Nanobody designs against bacterial translation initiation factor IF-1

Target, IF-1: MCWSDLGAPLLLRTRRHPPTLRPVSKDDHIEFDGVVIEVLTGGMFRVKIDDDHSVIAHLAGKMRKFRIKVVLGDRVKVAVSPYDPNRGRIIYRVR

Starting nanobody, numbered sequentially along the chain: QVQLVETGGGLVQAGGSLRLSCAASGRTISTYWMAWFRQAPGTEREFVALITVRGRAHYADSVKGRFVISRDNDKNMAYLQMNSLKSEDTAIYYCGAVPVGKYPPPGEDSGEFYWGQGTQVTVSS

In silico complex, binder last:
């Protein structure tokens, strides 16, 4: 048998979440002002919220319901969960 | 990969203060958001505070005005100053770090927090 032990040290770790994580809710989000700097596929947007940080965001359901369009250069508010800080939800277009 | 070690936990009387420290190694934290989460027995891990790369702090409502998060990129450290402690603040406190970037590469699974092993804070009445 070529395998003597489980190769745990040779396995790549792909853990994406802490062992216990509270479900994301609106009460736990942080709102950021941001600027749309890239329109991505699948209805996604890259929104710059800091000089050194952008998030990948989708439009919130109410914005889609009212057919509010977001384009490159728009200023927006983005809701970001502290449990997943590189993803967000565009909740409001400032203009 | 970044490794995180929390220190500064202990037993403190209600109304007292503690300062938690989070030492990072392996990578500079200058491109990481730093955060503190906590977990009390029988509960889920909950958000406490987060500080952005630029130093903007955000807090859970339960700790606003009592806790202060900070970072020192030169020392590769993050801190949580906890004041006016209450018995409900009793928990294991975890330091977390998540890499952030101006244009993170597509398809990278880098949005997860890296976690320390935690430090116990116990607030007695």
């Amino acid at each position: 048998m070529c395998w003597s032990d489980l190769g745990a040290p040779l396995l790549l770790r792909t853990r994406r979440h802490p062992p216990t994580l509270r479900p994301v809710s609106k009460d736990d989000h942080i709102e950021f002002d941001g600027v749309v700097i890239e329109v991505l596929t699948g209805g996604m947007f890259r929104v710059k919220i800091d000089d050194d940080h952008s998030v990948i965001a989708h439009l919130a359901g109410k914005m889609r319901k009212f057919r509010i369009k977001v384009v490159l250069g728009d200023r927006v508010k983005v809701a970001v969960s502290p449990y997943d800080p590189n993803r967000g939800r565009i909740i409001y277009r400032v203009r | 990969q970044v490794q995180l070690v929390e220190t500064g936990g202990g037993l403190v009387q209600a109304g007292g203060s503690l300062r938690l420290s989070c030492a990072a190694s392996g990578r500079t934290i200058s491109t990481y958001w730093m955060a503190w989460f906590r977990q009390a027995p029988g509960t889920e891990r909950e958000f406490v505070a987060l500080i952005t790369v630029r130093g903007r702090a955000h807090y859970a409502d339960s700790v606003k005005g009592r806790f202060v998060i900070s970072r020192d990129n030169d020392k590769n450290m993050a801190y949580l100053q906890m004041n006016s402690l209450k018995s409900e603040d009793t928990a294991i406190y975890y330091c977390g770090a998540v890499p952030v970037g101006k244009y993170p590469p597509p398809g990278e699974d880098s949005g997860e927090f890296y976690w320390g092993q935690g430090t116990q804070v116990t607030v007695s009445s």

All structures and binding effects described here were predicted by computation, and none was measured.

Design 1. Trp33Ser replaced a CDR1 tryptophan that lay against the target's Phe32, Ile49, His53 and Pro85 and hydrogen-bonded to that histidine. The substitution was computed to be strongly unfavorable and was dropped. The variant could not be placed on the target with confidence. Serine was probably too small and polar to cover this largely nonpolar patch, suggesting that the indole ring anchored the interface.

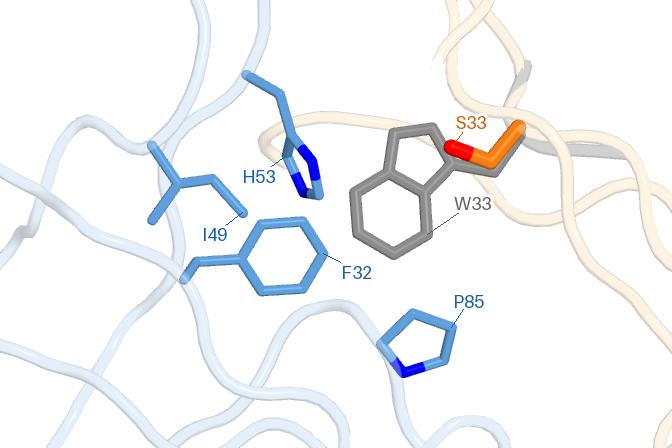
Trp33Ser laid onto the earlier design's pose near target Phe32, Ile49, His53 and Pro85, with the old side chain gray, the new one orange and target residues blue. In every panel, a dashed line is a polar contact in that particular model; the description keeps to bonds found in a majority of the models.

Design 2. Ser110Asp changed a CDR3 serine that only grazed the target's Asn86. This was computed to be favorable, and the variant became the best design so far. The backbone of Asp110 hydrogen-bonded to that asparagine, while binder Pro99 lost its bond to it. The nanobody also moved, with Trp33 and Val53 gaining hydrogen bonds to target Asp51, and Thr52 one to target Asp50. The benefit may have come from this repositioning more than from the carboxylate itself.

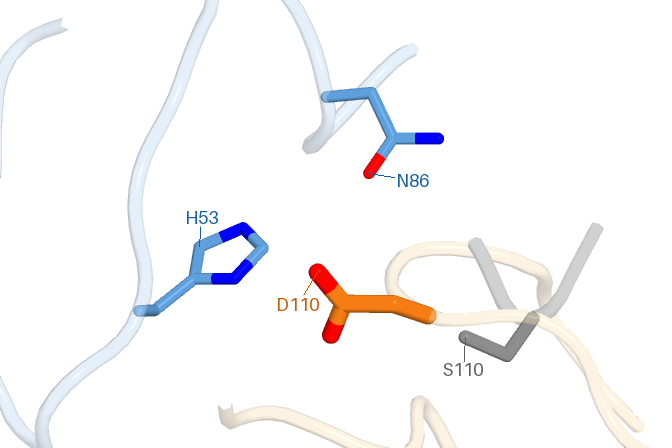
Ser110Asp near target His53 and Asn86, with the old binder laid onto the new pose.

Design 3. His58Phe/Phe113Tyr altered a CDR2 histidine resting on the target's Ile30 and a CDR3 phenylalanine resting on its Pro85. The pair was computed to be favorable and was carried forward. Phe58 offered the isoleucine a less polar ring, while Tyr113 kept the proline contact and added a hydrogen bond to the backbone of target Pro82. The added hydroxyl gave a plausible explanation, but neither substitution was tested alone.

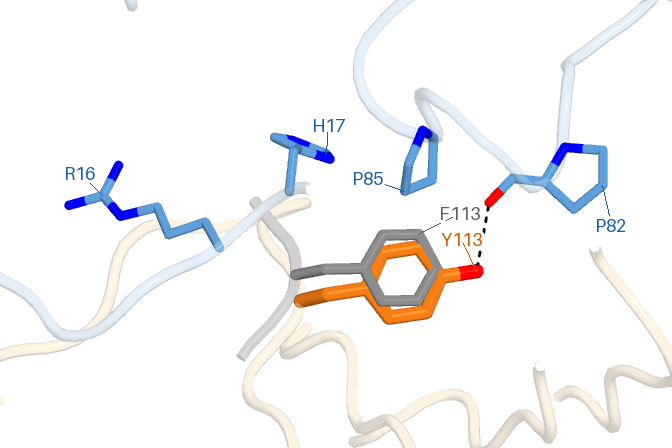
Phe113Tyr with target Arg16, His17, Pro82 and Pro85.

Design 4. Gly107Tyr/Asp109Lys involved CDR3 residues with no lasting hold on the target. The computed effect was neutral, so design 3 remained the best design so far. Neither new side chain engaged the target, although the nanobody shifted and exchanged some contacts elsewhere. This part of the loop probably faced solvent, where added bulk and a reversed charge mattered little.

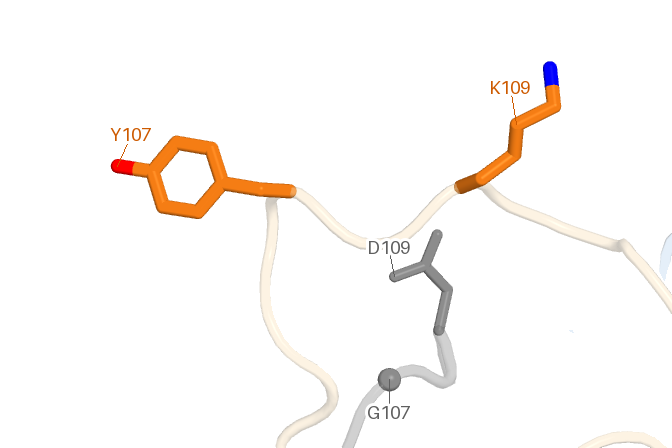
Gly107Tyr/Asp109Lys with the old binder laid onto the new pose and no target residue close enough to be drawn.

Design 5. Leu50Val shortened a CDR2 side chain that leaned on the target's Ile30. It was computed to be unfavorable and was not kept. Val50 hardly reached the isoleucine, and as the nanobody moved, its Glu44 came away from target Leu21 and its Val53 packed less against target Asp51. Nonpolar character alone seemed insufficient here without the reach of leucine.

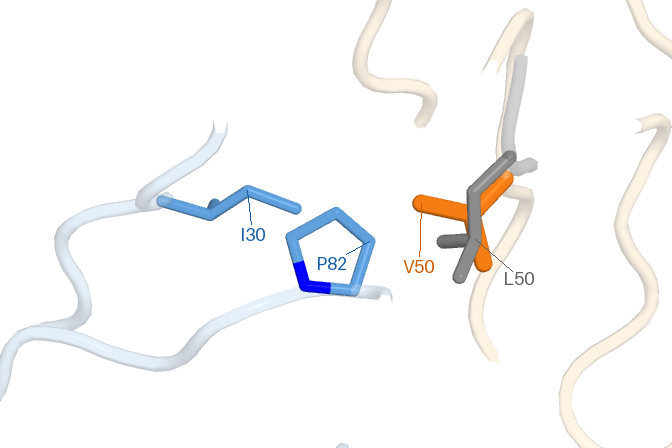
Leu50Val with target Ile30 and Pro82.

Design 6. Arg56Gln removed a CDR2 arginine that formed a salt bridge with the target's Asp50 and a hydrogen bond to the backbone of its Glu31. The change was computed to be unfavorable, leaving design 3 in place. Gln56 made no persistent contact, and binder Trp33 and Val53 lost their hydrogen bonds to target Asp51, with the tryptophan switching to Asp50. A long, positive side chain probably helped hold CDR2 against this acidic stretch.

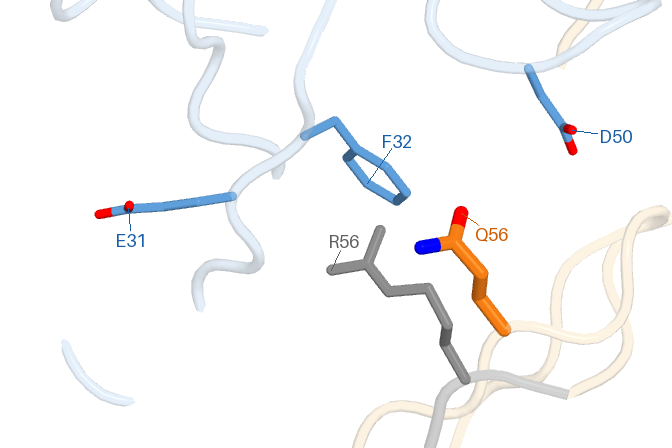
Arg56Gln with target Glu31, Phe32 and Asp50.

Design 7. Phe58Met/Val100Lys changed the CDR2 ring on the target's Ile30 and a CDR3 valine on its His53. Together they were computed to be unfavorable and were discarded. Met58 still met the isoleucine. Lys100 formed a salt bridge with target Asp52 in place of the histidine contact, and binder Trp33 lost its bond to target Asp51. The new charge pair apparently did not repay the disturbance, though the cost could not be assigned to either substitution.

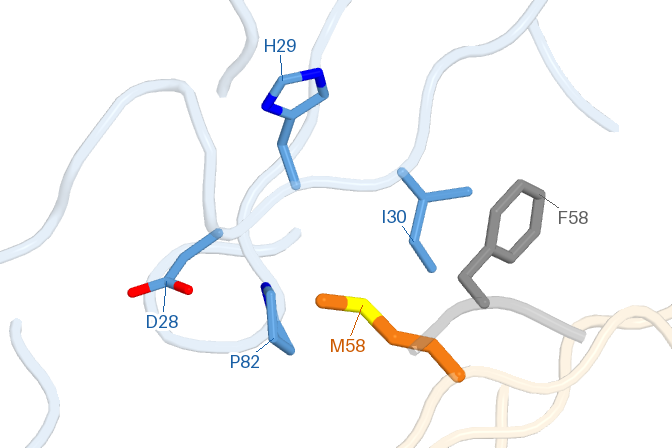
Phe58Met with target Asp28, His29, Ile30 and Pro82.

Design 8. Arg54Phe/Tyr114Arg replaced a CDR2 arginine salt-bridged to the target's Asp51 and a CDR3 tyrosine with no stable partner. This combination was computed to be unfavorable and was set aside. Phe54 lay against the aspartate but could not complement its charge, and neighboring binder Val53 lost its hold on the same residue. Arg114 found no partner. The missing salt bridge was the likelier cause, although it was not isolated.

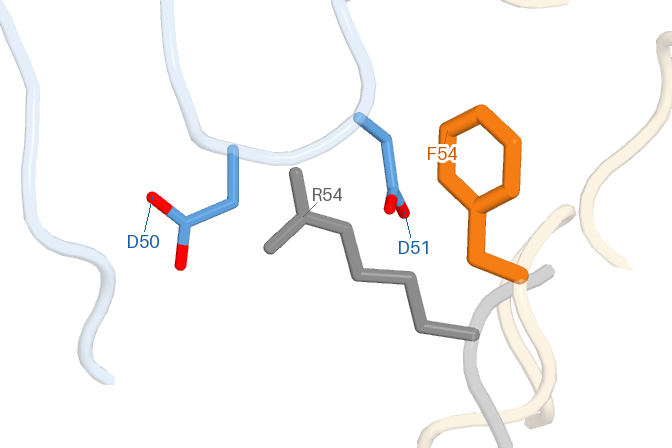
Arg54Phe with target Asp50 and Asp51.

Design 9. Asp109Ala/Tyr114Leu changed CDR3 residues that both lacked a consistent target contact. Predicted binding was essentially unchanged, and design 3 stayed the best design so far. Ala109 remained free, and Leu114 only brushed target His17. In the shifted complex, binder Tyr113 and Trp115 met target Leu21 while binder Glu44 left it. Both substituted positions appeared to be peripheral.

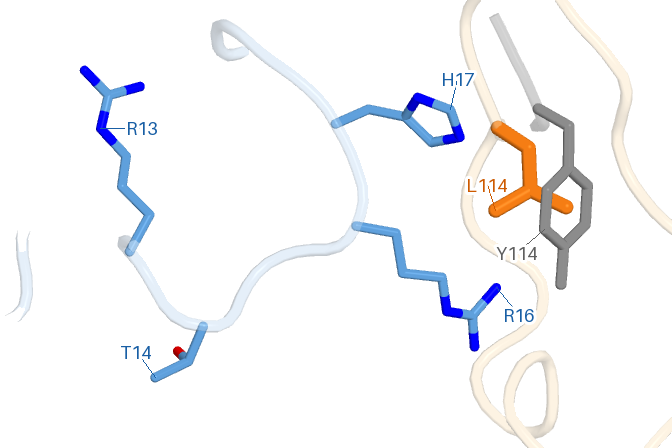
Tyr114Leu with target Arg13, Thr14, Arg16 and His17.

Design 10. Thr52Ile/Val98Trp enlarged a CDR2 threonine touching the target's Phe32 and a CDR3 valine touching its Pro85. The result was computed to be favorable, making this the best design so far. Ile52 kept the phenylalanine contact and extended to target Asp50 and Asp51. Trp98 covered target Pro85 and Asn86 and hydrogen-bonded to the latter. The nanobody shifted, and its Tyr103 met target Arg46. Both larger side chains probably filled spare room at the interface, but their contributions were not separated.

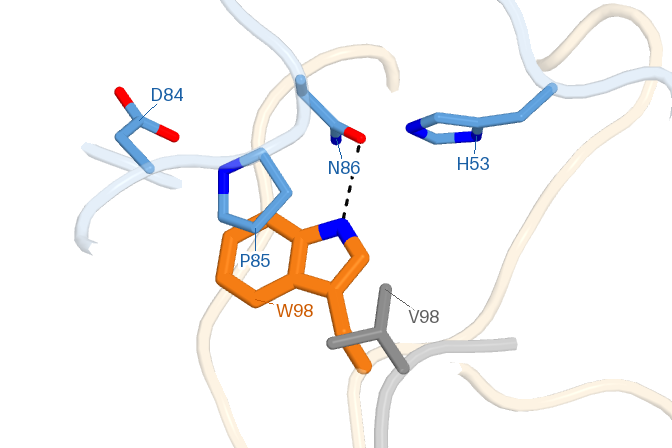
Val98Trp with target His53, Asp84, Pro85 and Asn86.

Design 11. Tyr103Phe took the hydroxyl off a CDR3 ring that lay against the target's Ile37 and Arg46. The substitution was computed to be neutral and was not adopted. Phe103 stayed on the arginine, though it no longer contacted the isoleucine. The hydroxyl therefore seemed dispensable.

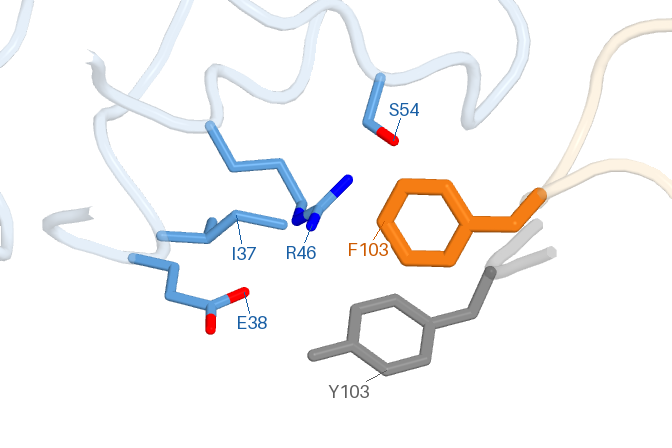
Tyr103Phe with target Ile37, Glu38, Arg46 and Ser54.

Design 12. Lys102Arg/Tyr113Lys changed a CDR3 lysine in faint contact with the target's Asp52 and Ser54, along with the tyrosine that covered its Pro82 and Pro85 and bonded to the Pro82 backbone. The pair was computed to be unfavorable, so design 10 was retained. Arg102 only skimmed the serine, and Lys113 kept just the Pro85 contact. As the nanobody moved, framework Arg45 lost its backbone bond to target Arg22, and framework Glu46 its packing there. Loss of the tyrosine was the likelier cause, since a flexible, charged chain is a poor match for proline rings.

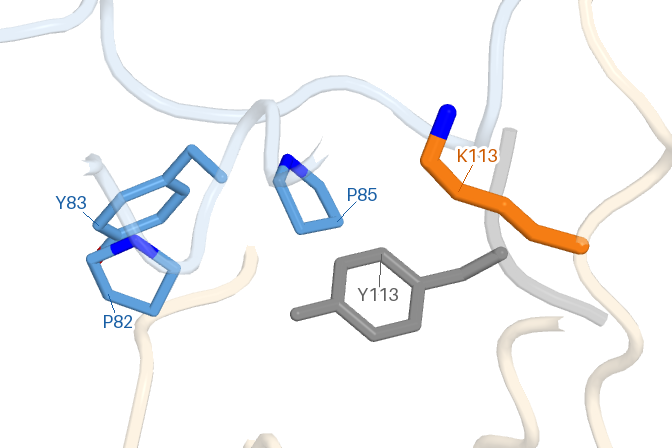
Tyr113Lys with target Pro82, Tyr83 and Pro85.

Design 13. Lys102Asn/Tyr114Trp replaced the same lysine beside the target's Asp52 and Ser54 and the unengaged CDR3 tyrosine. The computation showed no clear change, and neither was kept. Asn102 hydrogen-bonded to target Ser54, and Trp114 reached target Arg15. These gains may have been offset elsewhere, since binder Glu46 lost its salt bridge with target Arg22 and binder Tyr103 left target Arg46.

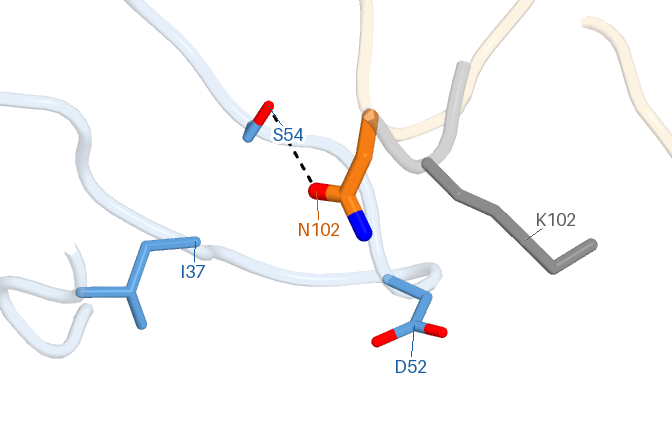
Lys102Asn with target Ile37, Asp52 and Ser54.

Design 14. Val53Lys/Tyr113Met altered a CDR2 valine that touched the target's Asp51 and bonded to it through the backbone, plus the tyrosine on target Pro82 and Pro85. This was computed to be unfavorable and went no further. Lys53 preserved the valine's interactions. Met113 left both prolines for slight contact with target Arg15, Arg16 and His17, and binder Trp98 lost its bond to target Asn86. As in design 12, the pattern pointed to the missing tyrosine without isolating it.

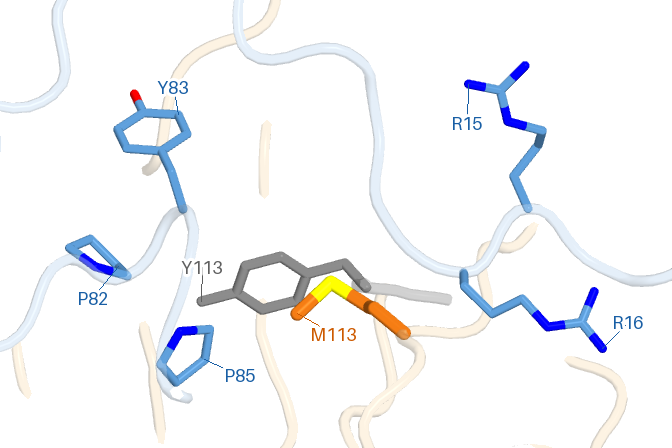
Tyr113Met with target Arg15, Arg16, Pro82, Tyr83 and Pro85.

Design 15. Gly107Met added a side chain at a CDR3 position with no regular target contact. Its computed effect was negligible, and design 10 stood. Met107 did not engage the target either, which agreed with design 4 in suggesting an exposed, tolerant site.

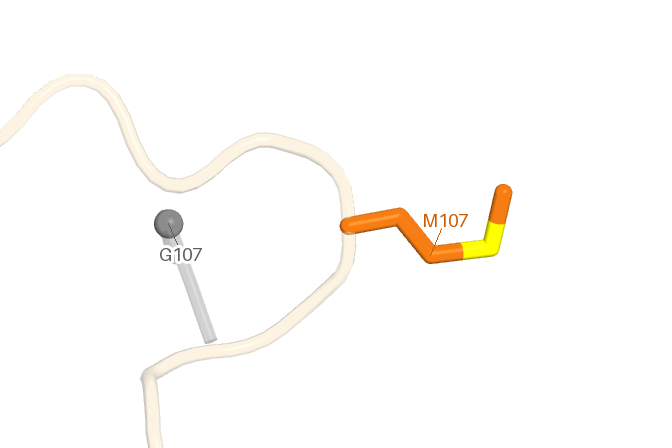
Gly107Met with the old binder laid onto the new pose and no target residue near enough to be drawn.

Design 16. Phe58Ala/Asp110Pro removed the CDR2 ring on the target's Ile30 and Phe32 and a CDR3 aspartate that by then only grazed its Asn86. The pair was computed to be neutral and was not carried forward. Ala58 still touched the isoleucine, and binder Arg56 took up contact with target Phe32 in a shifted complex. Pro110 bonded to target Asn86 through its backbone. Neither old side chain appeared essential, although one substitution could have compensated for the other.

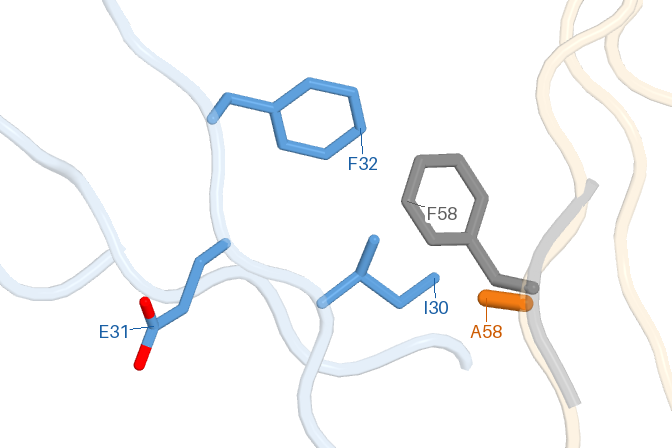
Phe58Ala with target Ile30, Glu31 and Phe32.

Design 17. Pro99Val replaced a CDR3 proline in only marginal contact with the target's His53. It was computed to be unfavorable and was dropped. Val99 had no lasting contact, binder Trp98 lost its hydrogen bond to target Asn86, and binder Tyr113 no longer rested against target Pro82. The proline's own contact hardly explained the result; its rigid backbone probably shaped the loop that presented those residues.

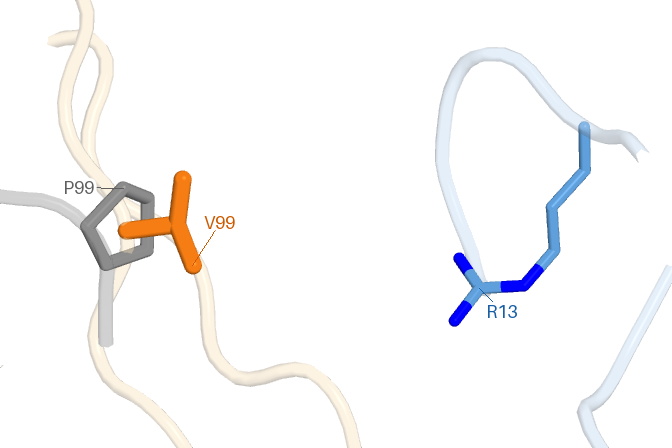
Pro99Val with target Arg13.

Design 10 was the best overall, carrying Thr52Ile/His58Phe/Val98Trp/Ser110Asp/Phe113Tyr. It was computed to be much more favorable than the starting nanobody, and its interface was predicted with confidence.

Final nanobody: QVQLVETGGGLVQAGGSLRLSCAASGRTISTYWMAWFRQAPGTEREFVALIIVRGRAFYADSVKGRFVISRDNDKNMAYLQMNSLKSEDTAIYYCGAWPVGKYPPPGEDDGEYYWGQGTQVTVSS

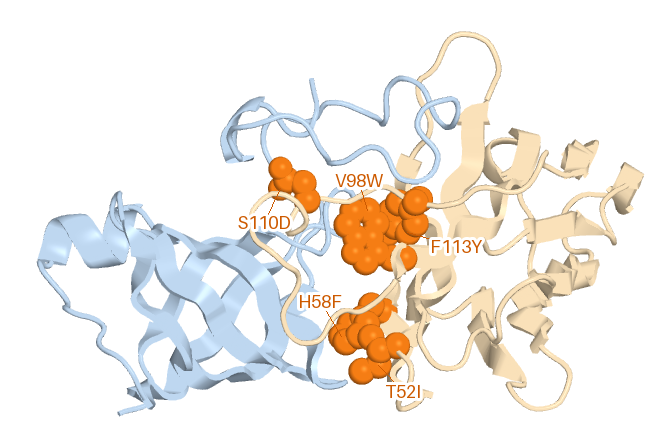
The whole final complex, with the target pale blue, the binder pale orange and side chains that differ from the start as orange spheres.

Against this target, the predictions favored a large aromatic anchor, binder Trp33, on the patch formed by target Phe32, Ile49, His53 and Pro85. Beside it they favored rings that could also donate hydrogen bonds: binder Trp98 at target Pro85 and Asn86, and binder Tyr113 at target Pro82 and Pro85. Nonpolar side chains with enough reach suited binder positions 50 and 52, near target Ile30 and Phe32, while positive side chains at binder positions 54 and 56 suited the acidic Asp50 and Asp51 of the target. The support for positions 52, 54, 98 and 113 came only from paired substitutions.

The nanobody framework completed the modelled interface, with Phe37 and Phe47 against target Tyr83 and residues 44 to 46 along target Thr20 to Pro23, though none of these was varied. Binder Asp110 was favored over serine, possibly through an indirect effect. Binder positions 107, 109 and 114 tolerated change without gain, and the hydroxyl of binder Tyr103 was optional. The predictions argued against shrinking the binder's Trp33 or Leu50, neutralizing its CDR2 arginines, giving up its Tyr113, or replacing Pro99, which seemed to hold CDR3 in shape.